# Antibody Fv variants against a Saprospiraceae helix-turn-helix regulator

A tyrosine near the C-terminus of the target, a helix-turn-helix transcriptional regulator from Saprospiraceae, was the landmark of this largely helical site. Three hydrophobic VH side chains of the starting Fv gathered around it. Nothing was assayed: all structures and effects on binding were model predictions.

Target sequence: MSHPSNYLRIYRKKSPLTQSDMGFLIGLKEVSNISRYEKGQRQPTIEFLLNYHHIFELSIESFYEPQSELIKGHLTERIQMLILEIKKSNNTLKNNPRINFLEQIIIRLTNYINQ

Starting design: VH: EVQLVQSGAEVKKPGESLKISCKGSGYSFTNYDIGWVRQMPGKGLEWMGIINPFVSKTRYSPSFQGQVTISADKSITTAYLQWSSLKASDTAMYYCARFEQQPYKSRFDLWGQGTLVTVSS VL: DIVMTQTPLSSPVTLGQPASISCRSSQSLQKSPLRNLLSWLQQRPGQPPRLLIYEASNRDSGVPDRFSGSGAGTDFTLKISRVEAEDVGVYYCMQLLIAPATFGGGTKVEIK

This is the structural model for those sequences.
């Protein structure tokens, strides 16, 4: 099964609202763009996303959970690489706070059960 | 070969301490969490806790909090489960398992062979 | 804690016939619209657990295609399309949504 790039369509379809209704509510000049946004064929504006957030009472991350999960994985790997690089330096007073901050991000981003 | 190899069976008396090990090989040890699972004789599986070996962060099941210590030594790619004072009720098989952190793959994908701990007077 | 209830406790099956194991959770295991954080494990006699299915329906690498998982929310099923002698053992469901991770009580599959 292929993974959708976002959940905009899924969450709208859980409501009674049509794409046409969304176009009216948001004030879009080109309603056809909603279908493209929902399919991941075009990146919506921040304004569009904030309308979905307010209409459906869901965070923008909820609509983009597929992409958010991939970003968390990639970001965690890059944080680990940065910690190892910083540790090559012997400036512990400057570097210990940096490493601590980065490790707290890893703890927050990595979850085996519930985020 | 990707594997988790646990330390051998233990026969102990109540009140004794014990530290059993789980060595990961064939993969990047700090990129995965290591969990511990208890199986009492003739019973099902119980999750005890988990450690992220990169940052040494542990999380325990409430039933096991304060009863055991989970730790890791990433320099030798090894996780540990430790008791300071064993009880007869600690008699069980103990498994370690590796947790996959990749997106859309939340799972314990690799399991150790188990360590039998027998605690009797 | 999320309570996991498996049925049946024992499933004696004739070789080559199907088996079906049910797992019900006390609350939804749905993390997001397409993800349910439920695994199925196999434990053959005298052996450690082995992952079969993750996130409700995905077979782990090297797991035969006679094993399939389905379900969402609170109700999940593991099916073995044609039971083989090597499938004898205890099967567990395991939820990974909320700590502490919890297991079903197990279902023993045996050849009759």
């Amino acid at each position: 099964m292929s993974h959708p790039s976002n959940y905009l369509r899924i969450y709208r379809k859980k409501s009674p609202l049509t794409q046409s209704d969304m176009g009216f509510l948001i004030g879009l000049k080109e309603v056809s763009n909603i279908s493209r946004y929902e399919k991941g064929q075009r990146q919506p504006t921040i304004e569009f996303l904030l309308n979905y957030h307010h209409i459906f009472e869901l965070s923008i991350e909820s609509f983009y959970e597929p992409q958010s999960e991939l970003i968390k994985g990639h970001l965690t790997e890059r944080i680990q690489m940065l910690i190892l690089e910083i540790k090559k330096s012997n400036n512990t007073l400057k570097n210990n706070p940096r490493i601590n901050f980065l490790e707290q991000i890893i703890i927050r981003l990595t979850n085996y059960i519930n985020q | 070969e990707v594997q988790l190899v646990q330390s051998g069976a233990e026969v102990k008396k109540p009140g004794e301490s014990l530290k059993i090990s789980c060595k990961g090989s064939g993969y990047s040890f700090t990129n995965y969490d290591i969990g511990w699972v208890r199986q009492m004789p003739g019973k099902g599986l119980e999750w005890m806790g988990i450690i992220n070996p990169f940052v040494s962060k542990t999380r325990y099941s409430p039933s096991f909090q304060g009863q055991v210590t989970i730790s890791a030594d990433k320099s030798i790619t090894t996780a540990y489960l430790q008791w300071s004072s064993l009880k007869a009720s600690d008699t069980a098989m103990y498994y370690c398992a590796r947790f996959e952190q990749q997106p859309y793959k939340s799972r314990f994908d690799l399991w150790g062979q188990g360590t039998l701990v027998t605690v009797s007077s | 804690d999320i309570v996991m209830t498996q049925t049946p406790l024992s499933s004696p099956v004739t070789l080559g016939q199907p088996a079906s194991i049910s797992c019900r959770s006390s609350q939804s295991l749905q993390k997001s619209p397409l993800r349910n954080l439920l695994s199925w494990l196999q434990q053959r006699p005298g052996q450690p657990p082995r992952l079969l299915i993750y996130e409700a329906s995905n077979r782990d690498s090297g797991v035969p295609d006679r094993f399939s998982g389905s379900g969402a929310g609170t109700d999940f099923t593991l099916k073995i399309s044609r039971v083989e002698a090597e499938d004898v053992g205890v099967y567990y469901c395991m939820q990974l949504l909320i700590a502490p991770a919890t297991f079903g009580g197990g279902t023993k599959v045996e050849i009759k």

Numbering runs sequentially along each chain and follows no antibody scheme. Binder residues are marked VH or VL, and unmarked residues, such as that tyrosine, Tyr112, belong to the target.

1. The first mutant combined VH Asp33Leu in CDR-H1 with VH Tyr104Leu in CDR-H3. The aspartate had grazed Tyr112, and the tyrosine had rested on His3 and Pro66. Given both substitutions, the Fv was predicted to bind better than the start, and it became the running best. VH Leu33 packed against Tyr112, while VH Leu104 kept the His3 contact. Leucine plausibly suited an aromatic neighbour better than a carboxylate did, but neither substitution was tested alone.

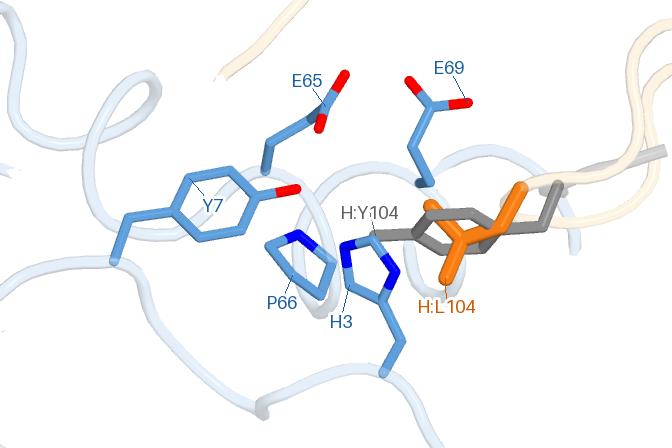
VH Tyr104Leu, with the old side chain in gray, the new one in orange, and target residues including His3, Pro66 and Glu69 in blue. Here and below, any dashes link polar atoms that lie close in one sampled model; the text goes by what most predictions agree on, which may be fewer bonds.

2. VH Phe99Leu replaced a CDR-H3 ring that lay against Tyr112. All told, modelled binding was about the same, and the running best stood. Leucine also reached Tyr112, suggesting that an aliphatic side chain could supply this contact.

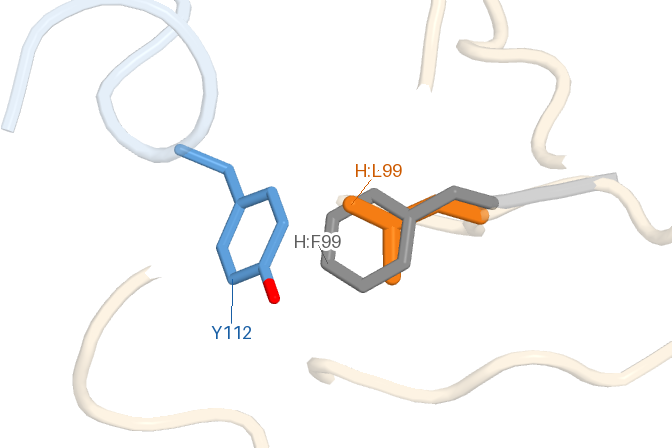
VH Phe99Leu beside target Tyr112.

3. VL Ile98Asn changed a CDR-L3 residue that only brushed Ile113 and Asn114. Against the running best, predicted binding was roughly a tie, and the substitution was not kept. Asparagine just skimmed Ile113, so the position probably contributed little.

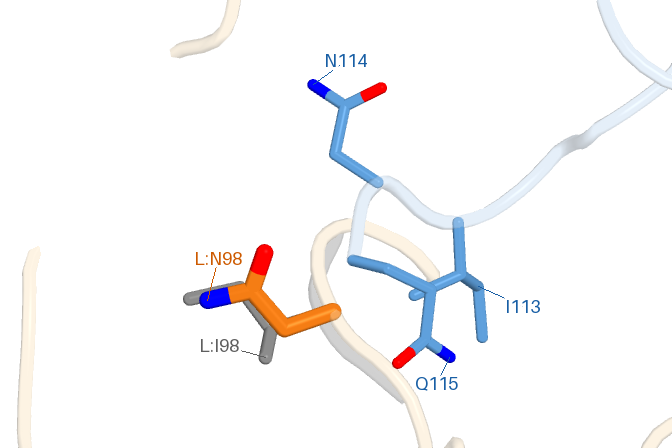
VL Ile98Asn with target Ile113, Asn114 and Gln115.

4. VH Gln101His in CDR-H3 was paired with VL Ser32Asn in CDR-L1. The glutamine had contacted Thr110 and Tyr112 and hydrogen-bonded to the Asn111 backbone; the serine had touched Tyr7 and hydrogen-bonded to Glu65. Computed binding was severely impaired, and the pair was dropped. The model gave no reliable pose, leaving the cause and each substitution's share unresolved.

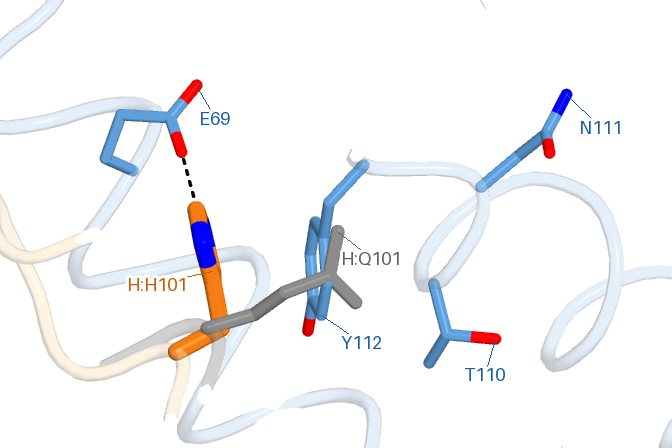
VH Gln101His with target Thr110, Asn111 and Tyr112.

5. VH Leu33Phe enlarged the leucine lying against Tyr112. Carrying it, the Fv was expected to attach less firmly, so leucine stayed. The ring met Thr110 instead, and the backbone hydrogen bond between VL Leu97 and Asn114 disappeared. Mutant 2 had lost that bond harmlessly, so excess bulk seemed the likelier cause.

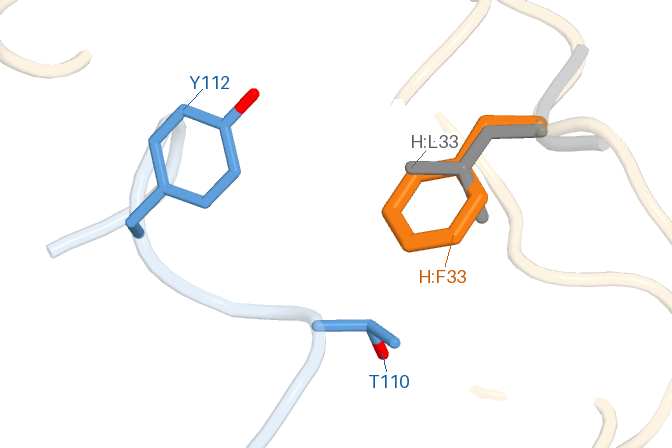
VH Leu33Phe with target Thr110 and Tyr112.

6. VH Pro103Asn replaced a CDR-H3 proline that sat against Glu69 and Leu70. The upshot was better predicted binding and a new running best. Asparagine only grazed Leu70, and VL Arg35 lost its salt bridge to Glu69, but VH Thr30 gained backbone and side-chain hydrogen bonds to Gln80. VH Leu33 also moved from Tyr112 to Thr110. Removing proline's backbone constraint may have let the Fv settle more favorably.

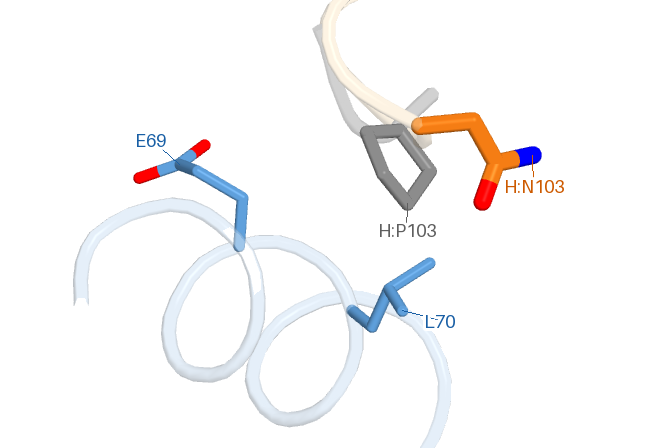
VH Pro103Asn near target Glu69 and Leu70.

7. VH Arg59Thr shortened a CDR-H2 side chain that lay along Tyr112 and Ile113. Given threonine, the Fv was predicted to bind worse, and arginine was retained. Only a glancing contact with Gln115 resulted, probably because threonine lacked the reach.

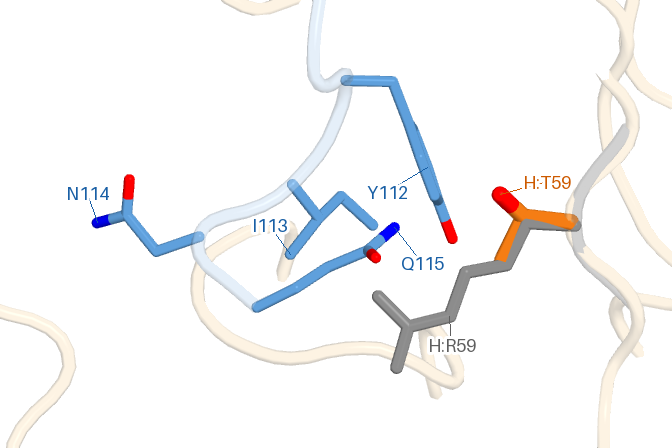
VH Arg59Thr with target Tyr112, Ile113 and Gln115.

8. VH Arg59His came with VL Leu96Trp in CDR-L3. The arginine had covered Tyr112 and Ile113, while the leucine had scarcely met Tyr112. All told, the mutant bound far more weakly in the model and was set aside. Histidine merely brushed Asn111, and tryptophan pressed against Tyr112. Lost arginine packing, crowding by the indole, or both could have been responsible.

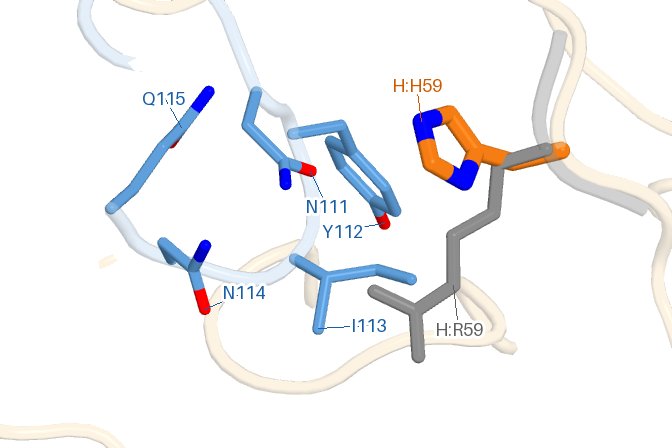
VH Arg59His with target Asn111, Tyr112 and Ile113.

9. VH Ile51Phe altered a CDR-H2 residue in marginal contact with Ile113. In predicted binding, the advantage went to the running best by a wide margin. Phenylalanine found no consistent target contact, and the bonds from VH Thr30 to Gln80 vanished. The larger ring may have disturbed the packing that supported the VH loops.

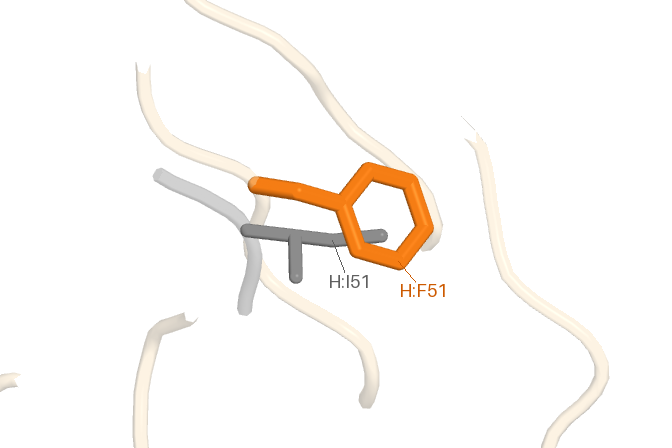
VH Ile51Phe, with no target residue near enough to be drawn.

10. VL Ala99Phe replaced a CDR-L3 alanine that nestled against Tyr112 and hydrogen-bonded to Gln115 through its backbone. Modelled binding was impaired, so alanine stayed. Phenylalanine only skimmed Ile113 and Asn114, suggesting that the ring did not fit where the methyl group had.

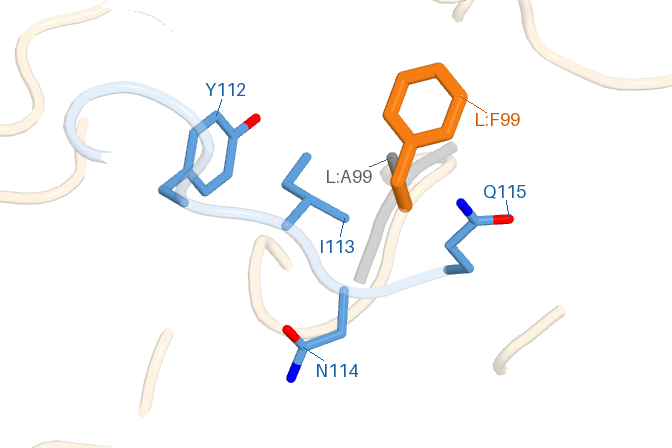
VL Ala99Phe with target Tyr112 through Gln115.

11. VL Ser32Met removed a serine that lay against Tyr7 and hydrogen-bonded to both Tyr7 and Glu65. Carrying methionine, the Fv was expected to attach much less firmly, and the mutant was dropped. The new side chain made only faint contact with Tyr7, Tyr11 and Lys14. A new salt bridge from VL Lys31 to Glu65 apparently could not make up for the missing hydroxyl.

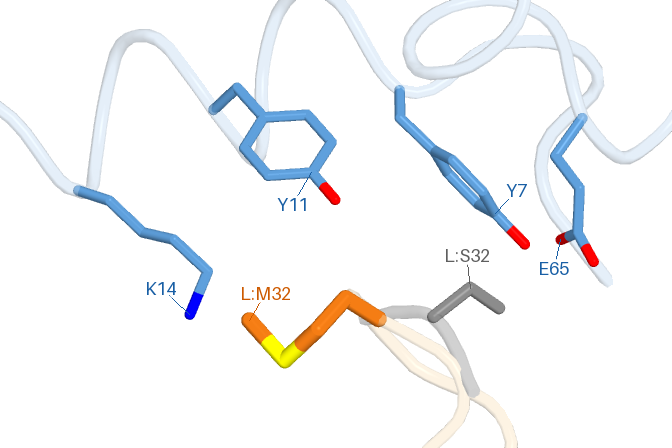
VL Ser32Met with target Tyr7, Tyr11, Lys14 and Glu65.

12. VH Gln102Phe changed a CDR-H3 glutamine resting on Gly73. The result was better predicted binding, and this mutant became the running best. The ring covered Lys72 as well as Gly73, VH Gln101 gained a backbone hydrogen bond to Asn111, and VL Arg35 regained its salt bridge to Glu69. Glycine leaves an open patch on a helix, which likely suited a flat ring.

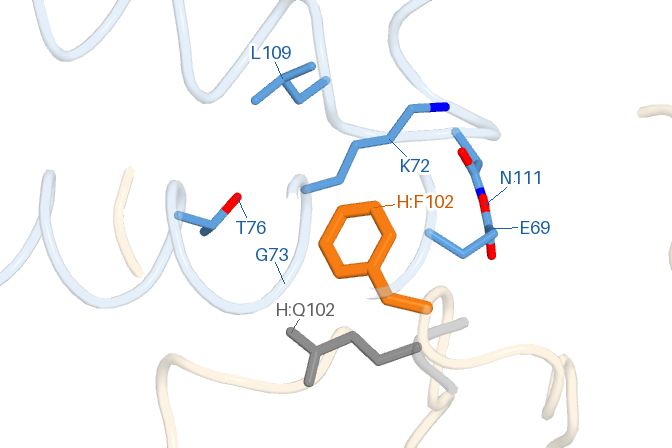
VH Gln102Phe with target Lys72, Gly73, Thr76 and Leu109.

13. VH Val55Tyr in CDR-H2 accompanied VL Pro33Leu in CDR-L1. Valine had contacted Glu103, Ile106 and Ile107, and proline had sat among Tyr7, Ile10 and Tyr11. Given both, the Fv was predicted to bind far worse, and neither was kept. No dependable bound arrangement emerged, so contacts could not explain the loss, though either larger side chain might have crowded its patch.

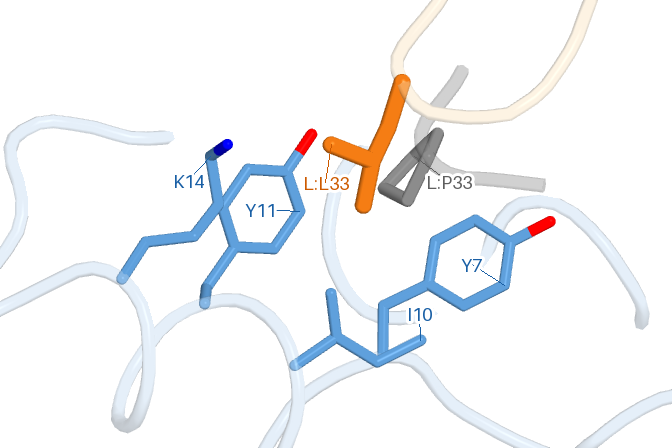
VL Pro33Leu with target Tyr7, Ile10 and Tyr11.

14. VH Leu104Tyr, a reversion, was combined with VL Ser32Arg. The leucine had touched His3, Pro66 and Glu69, and the serine had bonded to Tyr7 and Glu65. All told, computed binding was much weaker, and the running best stood. Tyrosine lay against Leu70, while arginine hardly met Tyr11 and Glu65 and formed no salt bridge. Losing the serine's bonds was a plausible cause, as in mutant 11, but the reversion may have contributed.

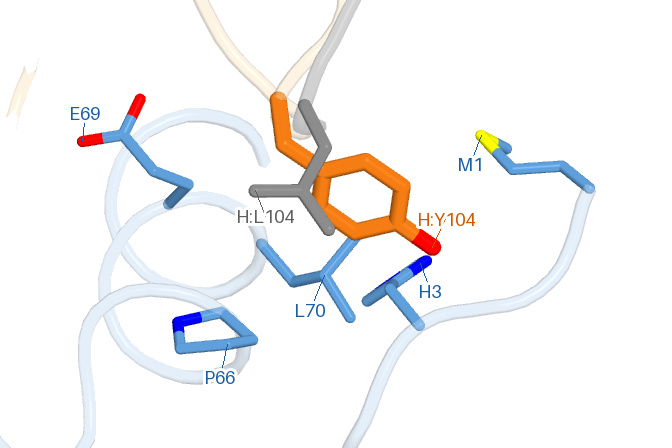
VH Leu104Tyr with target His3, Pro66, Glu69 and Leu70.

15. VH Phe102Tyr was paired with VL Leu34Gly in CDR-L1. Phenylalanine had covered Lys72 and Gly73, and leucine had contacted His3, Pro4 and Ile10. The predicted advantage lay with the running best, which was retained. Tyrosine kept the ring's contacts and added a hydrogen bond to the Leu109 backbone, whereas glycine only brushed His3 and VL Ser32 lost its bond to Tyr7. The contacts pointed toward the missing leucine, although no mutant isolated it.

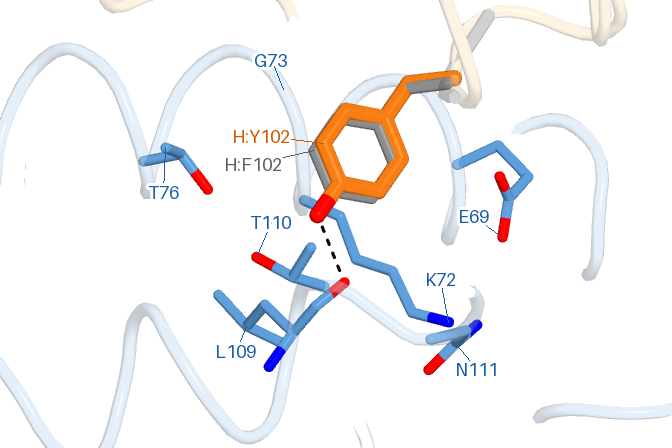
VH Phe102Tyr with target Lys72, Gly73 and Leu109.

16. VH Phe54Leu in CDR-H2 came with VH Gln101Glu. The ring had spanned Gln80, Ile83 and Ile106, and the glutamine had packed and hydrogen-bonded at Asn111. Predicted binding was impaired, and both were dropped. Leucine no longer reached Ile83; glutamate bonded to the Asn111 and Tyr112 backbones, but the salt bridge from VL Arg35 to Glu69 was lost. Reduced hydrophobic coverage or the added charge could have accounted for the decline.

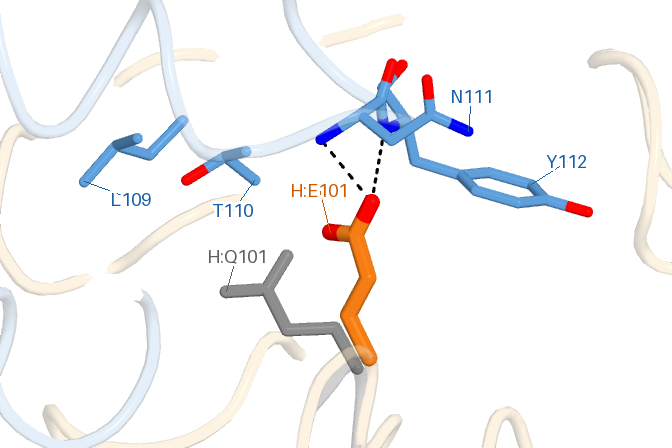
VH Gln101Glu with target Thr110, Asn111 and Tyr112.

17. VL Pro33Met replaced the proline seated among Tyr7, Ile10 and Tyr11. Carrying it, the Fv was expected to attach less firmly, so proline stayed. Methionine traded Tyr7 for Lys14, and VL Ser32 lost its hydrogen bond to Tyr7. The compact, rigid proline probably helped position its neighbour.

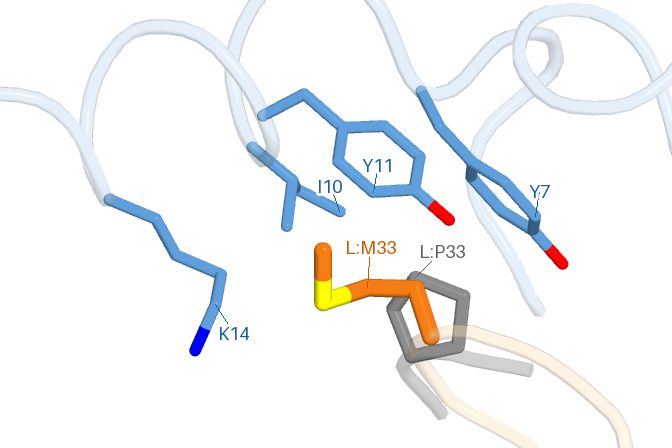
VL Pro33Met with target Tyr7, Ile10, Tyr11 and Lys14.

The best design overall was mutant 12, carrying VH Asp33Leu, VH Gln102Phe, VH Pro103Asn and VH Tyr104Leu with VL unchanged. It was predicted to bind far better than the start, with moderate confidence in the modelled interface.

Final design: VH: EVQLVQSGAEVKKPGESLKISCKGSGYSFTNYLIGWVRQMPGKGLEWMGIINPFVSKTRYSPSFQGQVTISADKSITTAYLQWSSLKASDTAMYYCARFEQFNLKSRFDLWGQGTLVTVSS VL: DIVMTQTPLSSPVTLGQPASISCRSSQSLQKSPLRNLLSWLQQRPGQPPRLLIYEASNRDSGVPDRFSGSGAGTDFTLKISRVEAEDVGVYYCMQLLIAPATFGGGTKVEIK

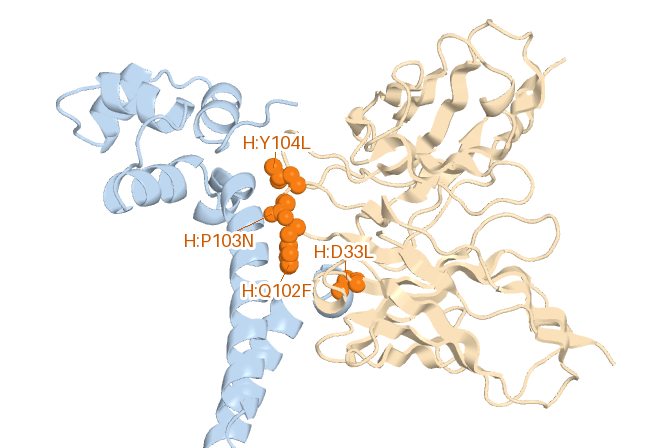
The final complex, with the target in pale blue, the binder in pale orange and the side chains that differ from the start as orange spheres.

Around Thr110 and Tyr112, the predictions favored closely fitted packing: leucine at VH 33, a long arginine at VH 59 and a small alanine at VL 99, alongside VH Trp47 and VH Ile50. In CDR-H3 they favored a flat ring at VH 102 over Gly73 and asparagine over proline at VH 103. VH Gln101 bonded to Asn111, and VH Phe54, VH Val55, VH Leu104 and VL Leu34 supplied hydrophobic contacts, though these were changed only in paired substitutions.

Near Tyr7 and Glu65, the favored design kept a small hydrogen-bonding serine at VL 32 and proline at VL 33, with VL Arg35 pairing with Glu65 and Glu69. The predictions argued against replacing that serine or proline, shortening VH Arg59, or placing a bulky phenylalanine at VH 33, VH 51 or VL 99.